Client: The target is a gene transfer agent family protein from Sphingomonadaceae: MNPLRGEVPLVLGEGDAAIRLTLKLGINALCAAEQMTGKKSRAILDDMEDPRDGPSLDTIRVLVWAGLREHHPEYHLIQVGELIEEFRVPIFNRAILDGLASSFGTAEDRKSPNPRKAKPRKKTGTG

The starting nanobody, numbered sequentially, is: QVQLVESGGGLVQAGGSLRLSCAASGFTVSSTMLYWYRQAPGKEREWVAAIMLLSGKKEYADSVKGRFTISRDNAKNTVYLQMNSLKPEDTAVYYCYVNYYANYWGQGTQVTVSA

Backbone model:
């Protein structure tokens, strides 16, 4: 697993019996997710970050499946669904967000990375 | 070791303003999605506002749009909720929340808006 290549761990369970997977949510994973769902990546990512209801189970399952394709192609949608049932949604949500952030960055990463060279940005709250 | 501590609640007249703070420790506020929820007496906890991690978008429940603003201060590792034009129906305990490998809630801070 190489974090510099956008790879993040997905560790399910504890100790020596844990299932240890590598998740990579780069362009190829997003393209696979688009083909599987018929949705554009923006719609998939908007659902992943739905502030009111959280992501749909289909979005979680598709993004885990897509992210496992490079290193774990034996995991298809049904197998991923079974993993989510067994190991609960929050672990998968965290891994998806870590994988997306590793591949594409966060909103904070896309702001001024060097404050000495950037214009002061306006506050977005009551600060 | 994740900890969230809300403060800034109190009693205010309708039309007034309050700013809530949520001091975070055990993680960096810039590394996860950040939420405010509230729970009025006898009601279920409801979502109020969020900052999205990847897009950076700020989202609000319809009942508070235009009146409330969520923000964060990365240097202070703190999340804020600026509440303006407060109404009696905004009376609730306000909680900050994160999902960081598990669900973490603050203890809550009481906001009471008198008519």
């Amino acid at each position: 697993m190489n974090p510099l290549r956008g790879e993040v761990p997905l560790v399910l369970g504890e100790g020596d019996a844990a299932i240890r997977l590598t998740l990579k949510l780069g362009i190829n994973a997003l393209c696979a997710a688009e083909q599987m769902t018929g949705k554009k990546s923006r719609a998939i990512l908007d659902d992943m970050e739905d502030p009111r209801d959280g992501p749909s189970l289909d979005t979680i399952r598709v993004l885990v499946w897509a992210g496992l394709r490079e290193h774990h192609p034996e995991y298809h949608l049904i197998q991923v669904g079974e993993l989510i049932e067994e190991f609960r949604v929050p672990i998968f949500n965290r891994a998806i967000l870590d994988g997306l952030a590793s591949s594409f960055g966060t909103a904070e990463d896309r702001k001024s990375p060097n404050p000495r060279k950037a214009k002061p940005r306006k506050k977005t709250g009551t600060g | 070791q994740v900890q969230l501590v809300e403060s800034g609640g109190g009693l205010v007249q309708a039309g007034g303003s309050l700013r809530l703070s949520c001091a975070a420790s055990g993680f960096t506020v810039s590394s996860t999605m950040l939420y405010w929820y509230r729970q009025a007496p006898g009601k279920e906890r409801e979502w109020v506002a969020a900052i999205m991690l990847l897009s950076g978008k700020k989202e609000y429940a319809d009942s508070v749009k235009g009146r409330f603003t969520i923000s964060r201060d990365n240097a202070k590792n703190t999340v804020y909720l600026q509440m303006n034009s407060l109404k009696p129906e905004d009376t609730a305990v306000y909680y900050c929340y994160v999902n960081y490998y598990a669900n973490y809630w603050g203890q809550g801070t009481q906001v009471t808006v008198s008519a």

Consultant: All structures and outcomes here are computational predictions about the interface, not measurements.

Client: What do the binder swaps Ser55→Asp and Tyr101→Phe do?

Consultant: In CDR2, Ser55's backbone hydrogen-bonds to target Glu49; in CDR3, Tyr101 touches target Arg94 and hydrogen-bonds to Asp98. The variant is predicted to bind far worse. It has no reliable placement, so repulsion between Asp55 and Glu49 is only a guess.

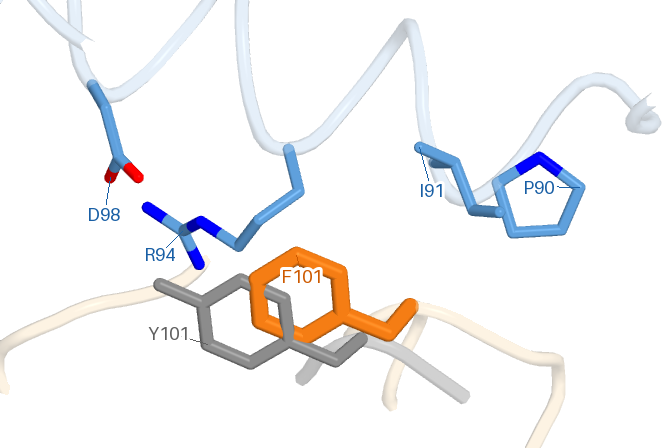
Tyr101→Phe, with the old side chain gray, the new orange, and target residues, including Arg94 and Asp98, blue. Only one of the repeated predictions is pictured each time, with dashes for its possible hydrogen bonds; the text goes by what most predictions agree on, which may be fewer bonds.

Client: And Met52→Leu with Ala102→Glu?

Consultant: Met52 in CDR2 lies against target Glu49 and Pro51, while Ala102 in CDR3 has no lasting partner. This pair outperforms in silico and becomes the working design. Leu52 keeps both contacts, and Glu102 forms a salt bridge with target Arg88. Either swap could be responsible.

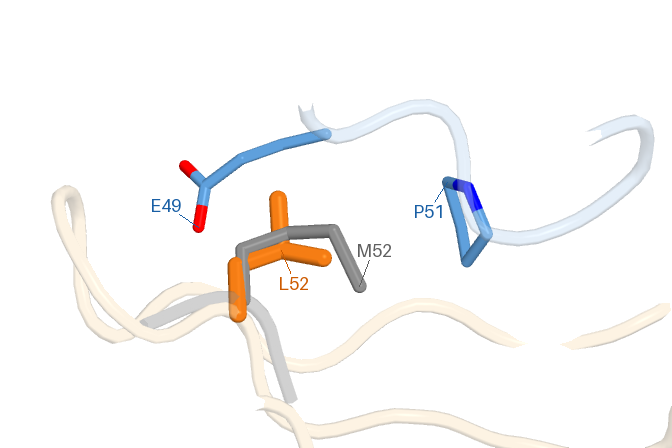
Met52→Leu beside target Glu49 and Pro51.

Client: What about Met33→Asn and Leu53→Met?

Consultant: Met33 in CDR1 touches target Glu49. Leu53 meets target Thr106, and its backbone bonds to Glu49 and Ala107. The change is computed to be favorable, and both swaps stay. Asn33 makes little contact, while Met53 keeps the backbone bonds and reaches target Leu97, a hydrophobic partner that may suit its flexible chain.

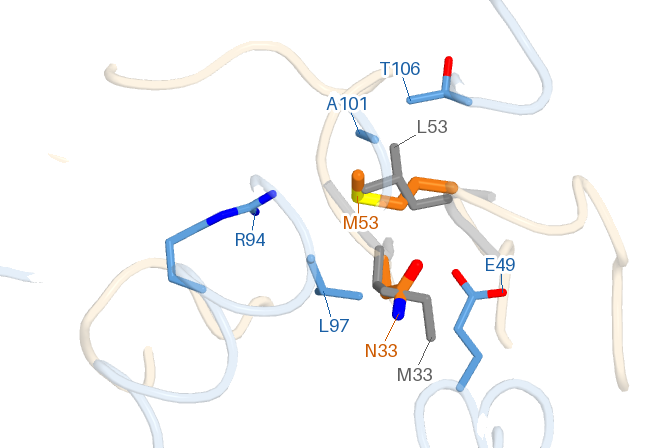
Met33→Asn and Leu53→Met near target Glu49, Leu97 and Thr106.

Client: How do Leu52→Lys and Met53→Leu fare?

Consultant: Leu52 rests on target Glu49, and Met53 on target Leu97. Predicted binding is much worse, so neither swap is kept. Lys52 touches Glu49 without a salt bridge, and Leu53 trades Leu97 for Thr106. An unpaired charge and lost hydrophobic contact may both cost.

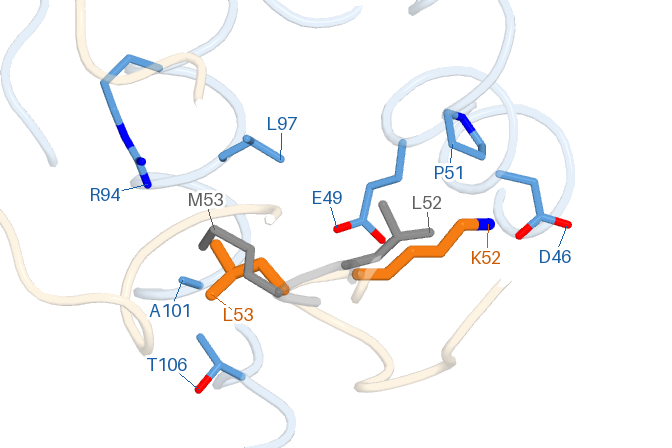
Leu52→Lys and Met53→Leu near target Glu49, Leu97 and Thr106.

Client: And Tyr101→Glu alone?

Consultant: Tyr101 leans on target Arg94. The prediction is essentially unchanged, and the working design keeps tyrosine. Glu101 only grazes Arg94 and its neighbors, suggesting that the ring is dispensable.

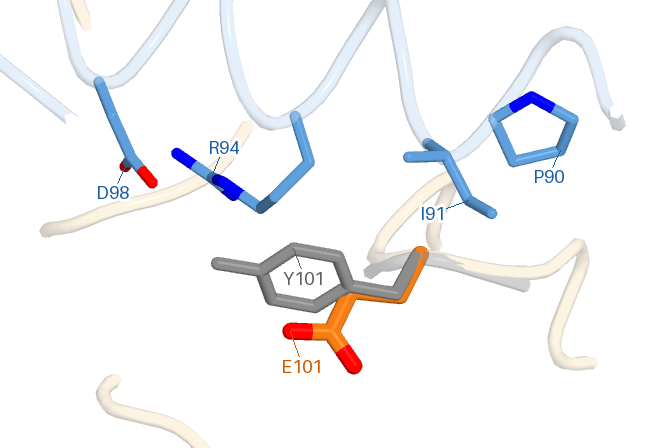
Tyr101→Glu near target Pro90, Ile91 and Arg94.

Client: What does Asn99→Gln do?

Consultant: Asn99 in CDR3 sits against target Pro90. This variant is predicted to bind far better and becomes the working design. Gln99 retains Pro90 and hydrogen-bonds to target Asn93, probably because an extra methylene extends the amide's reach. Binder Lys57 also gains a salt bridge to target Asp46.

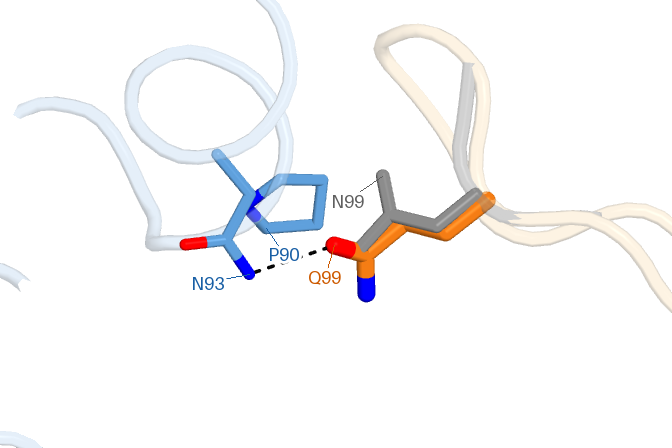
Asn99→Gln beside target Pro90 and Asn93.

Client: How about Asn33→Asp with Tyr101→Arg?

Consultant: Asn33 contacts target Glu49, and Tyr101 target Arg94. The pair underperforms badly in silico and is dropped. Both contacts persist, but each now brings like charges together, so repulsion is a plausible cause.

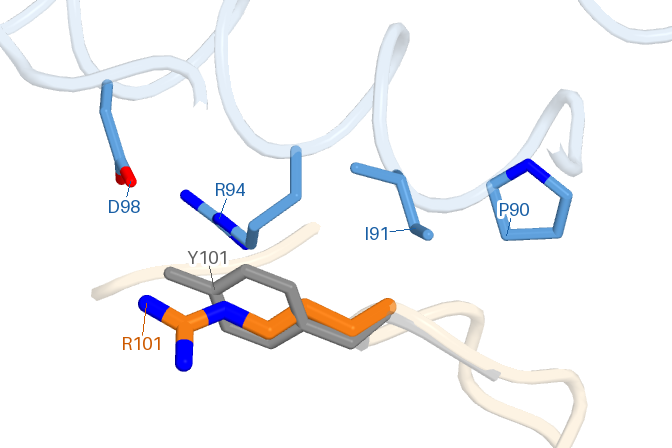
Tyr101→Arg near target Arg94 and Asp98.

Client: And Ser55→Thr with Gly56→Ser?

Consultant: Ser55 now bonds to target Glu49 through both backbone and hydroxyl; Gly56 just brushes target Ala107. These swaps are computed to be strongly unfavorable and are discarded. Thr55 loses both bonds, and Ser56 adds little. The loop may not accommodate branching or the loss of glycine's flexibility.

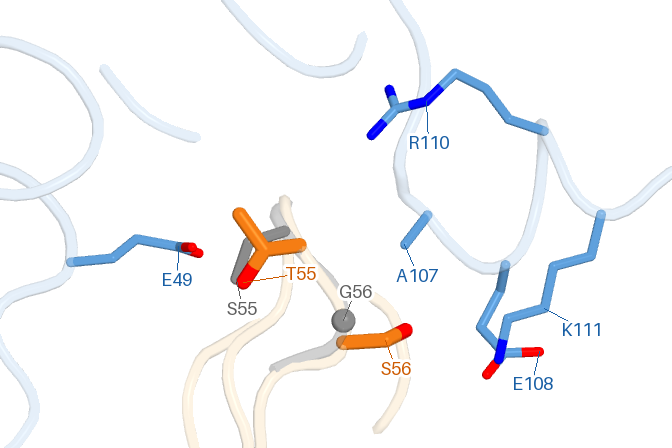
Ser55→Thr and Gly56→Ser near target Glu49, Ala107 and Glu108.

Client: What happens with Leu52→Trp and Leu54→Gly?

Consultant: Leu52 touches target Glu49 and Pro51. Leu54 nestles among target Glu49, Leu97, Leu100 and Ala101, with backbone bonds to Glu49, Ala107 and Arg110. Binding is predicted to be far worse, so both leucines stay. No dependable binding arrangement emerges; tryptophan might crowd the interface, while glycine removes a hydrophobic anchor.

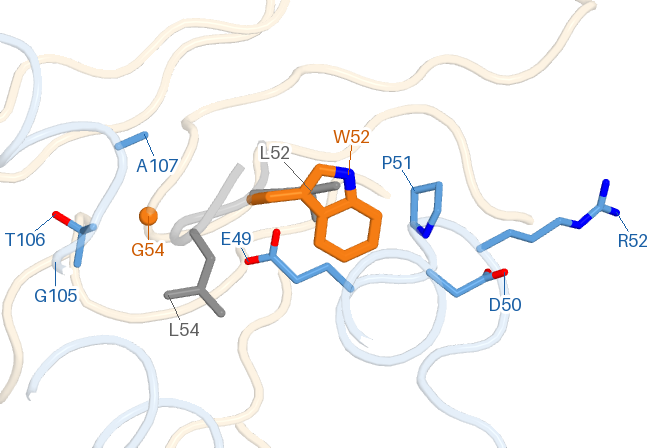
Leu52→Trp and Leu54→Gly laid onto the earlier design's pose, near target Glu49, Pro51 and Ala107.

Client: And Leu52→Pro with Tyr101→Ser?

Consultant: Leu52 spans target Glu49 and Pro51, and Tyr101 meets target Arg94. In silico, the variant greatly underperforms the working design. Pro52 loses Pro51, Ser101 hardly reaches the target, and binder Ser55's hydroxyl releases Glu49. Since position 101 tolerates glutamate, proline distorting CDR2 seems the likelier cause.

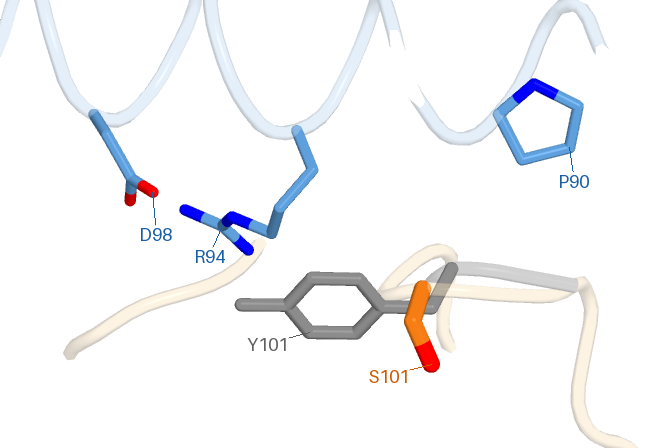
Tyr101→Ser near target Pro90, Arg94 and Asp98.

Client: What of Met53→Tyr and Ser55→Ile?

Consultant: Met53 lies against target Leu97 and Thr106, while Ser55 holds target Glu49. The computed effect is very unfavorable, and the working design stands. Tyr53 adds target Ala101 but loses the backbone bond to Ala107, and Ile55 forfeits both Glu49 bonds. Extra bulk apparently cannot replace them.

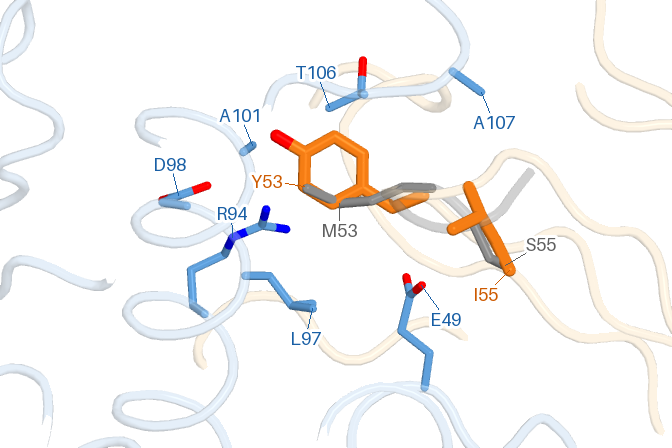
Met53→Tyr and Ser55→Ile near target Glu49, Leu97 and Ala101.

Client: How do Glu59→Val and Gln99→Leu compare?

Consultant: Glu59 in CDR2 touches target Pro51; Gln99 touches target Pro90 and bonds to Asn93. This variant is predicted to bind much worse and is set aside. Both replacements keep those neighbors, but Leu99 cannot hydrogen-bond to Asn93. That fits a role for the amide, though Val59 may contribute.

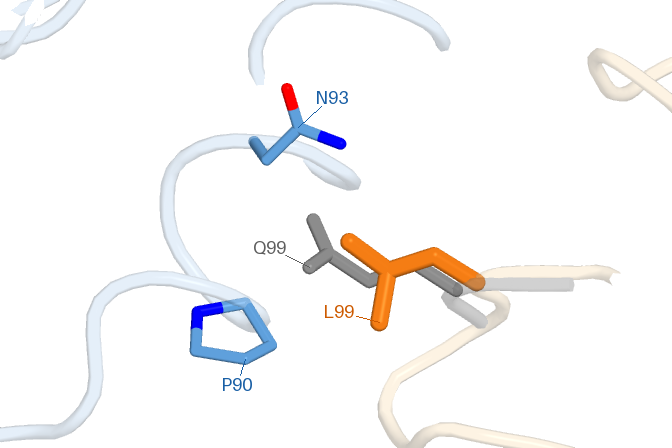
Gln99→Leu beside target Pro90 and Asn93.

Client: And Ser55→Ala with Glu59→Leu?

Consultant: Ser55 bonds to target Glu49, and Glu59 rests on target Pro51. The pair underperforms sharply in silico and is not kept. Leu59 still meets Pro51, but Ala55 loses the Glu49 bonds, as does binder Met53's backbone. The hydroxyl may help organize this loop.

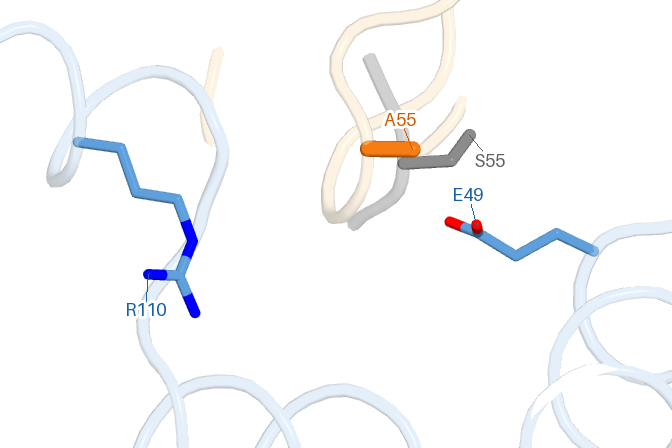
Ser55→Ala near target Glu49 and Arg110.

Client: What about Leu52→Arg and Glu102→Lys?

Consultant: Leu52 covers target Glu49 and Pro51; Glu102 now only skims target Arg88 and Pro90. Far worse binding is predicted, so neither swap carries forward. Arg52 gains a salt bridge to target Asp46, yet binder Ser55 loses its Glu49 bonds, and Lys102 sits against the positive Arg88. These costs probably outweigh the bridge.

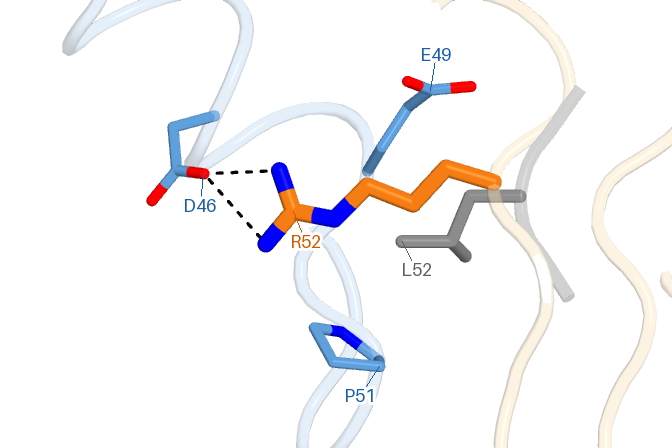
Leu52→Arg near target Asp46, Glu49 and Pro51.

Client: And Leu54→His with Glu102→Met?

Consultant: Leu54 fits against target Leu97, Leu100 and Ala101, whereas Glu102 makes only glancing contact. The variant is computed to be highly unfavorable. His54 shifts to target Leu45 and Phe104, losing the Ala107 backbone bond, and Met102 scarcely engages. Losing leucine's hydrophobic fit is the likelier explanation.

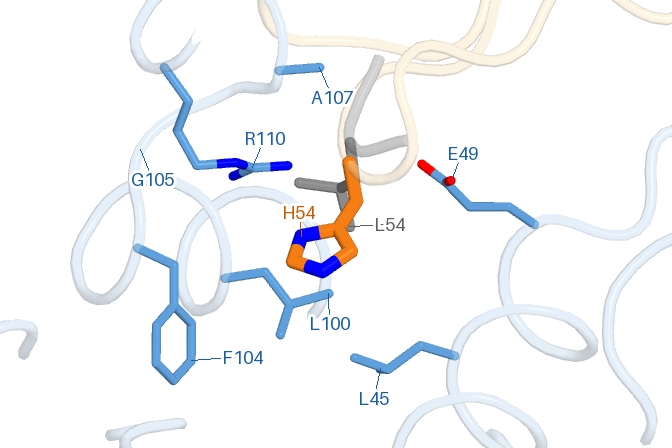
Leu54→His near target Leu45, Leu100 and Phe104.

Client: Which design comes out best?

Consultant: The one carrying Met33→Asn, Met52→Leu, Leu53→Met, Asn99→Gln and Ala102→Glu, predicted to bind far better than the start: QVQLVESGGGLVQAGGSLRLSCAASGFTVSSTNLYWYRQAPGKEREWVAAILMLSGKKEYADSVKGRFTISRDNAKNTVYLQMNSLKPEDTAVYYCYVQYYENYWGQGTQVTVSA

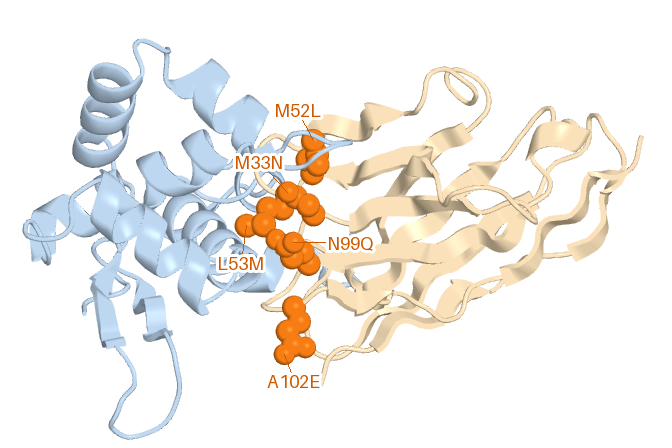
The final complex, with the target pale blue, the binder pale orange and changed side chains as orange spheres.

Client: So what does this target want?

Consultant: The predictions favor a CDR2 whose backbone bonds to target Glu49, Ala107 and Arg110. Its preferred side chains are Leu52 against target Pro51, hydrophobic Met53 and Leu54 around target Leu97, and a small hydroxyl, Ser55, at Glu49. In CDR3 they favor Gln99's long amide reaching target Asn93, the only gain traced to a single swap. Binder position 101 seems less demanding.

They disfavor variants that replace binder Leu54 or Ser55, put a positive charge, proline or tryptophan at 52, or set like charges beside target Glu49, Arg88 or Arg94. Those warnings all come from paired swaps, so each residue's share remains uncertain.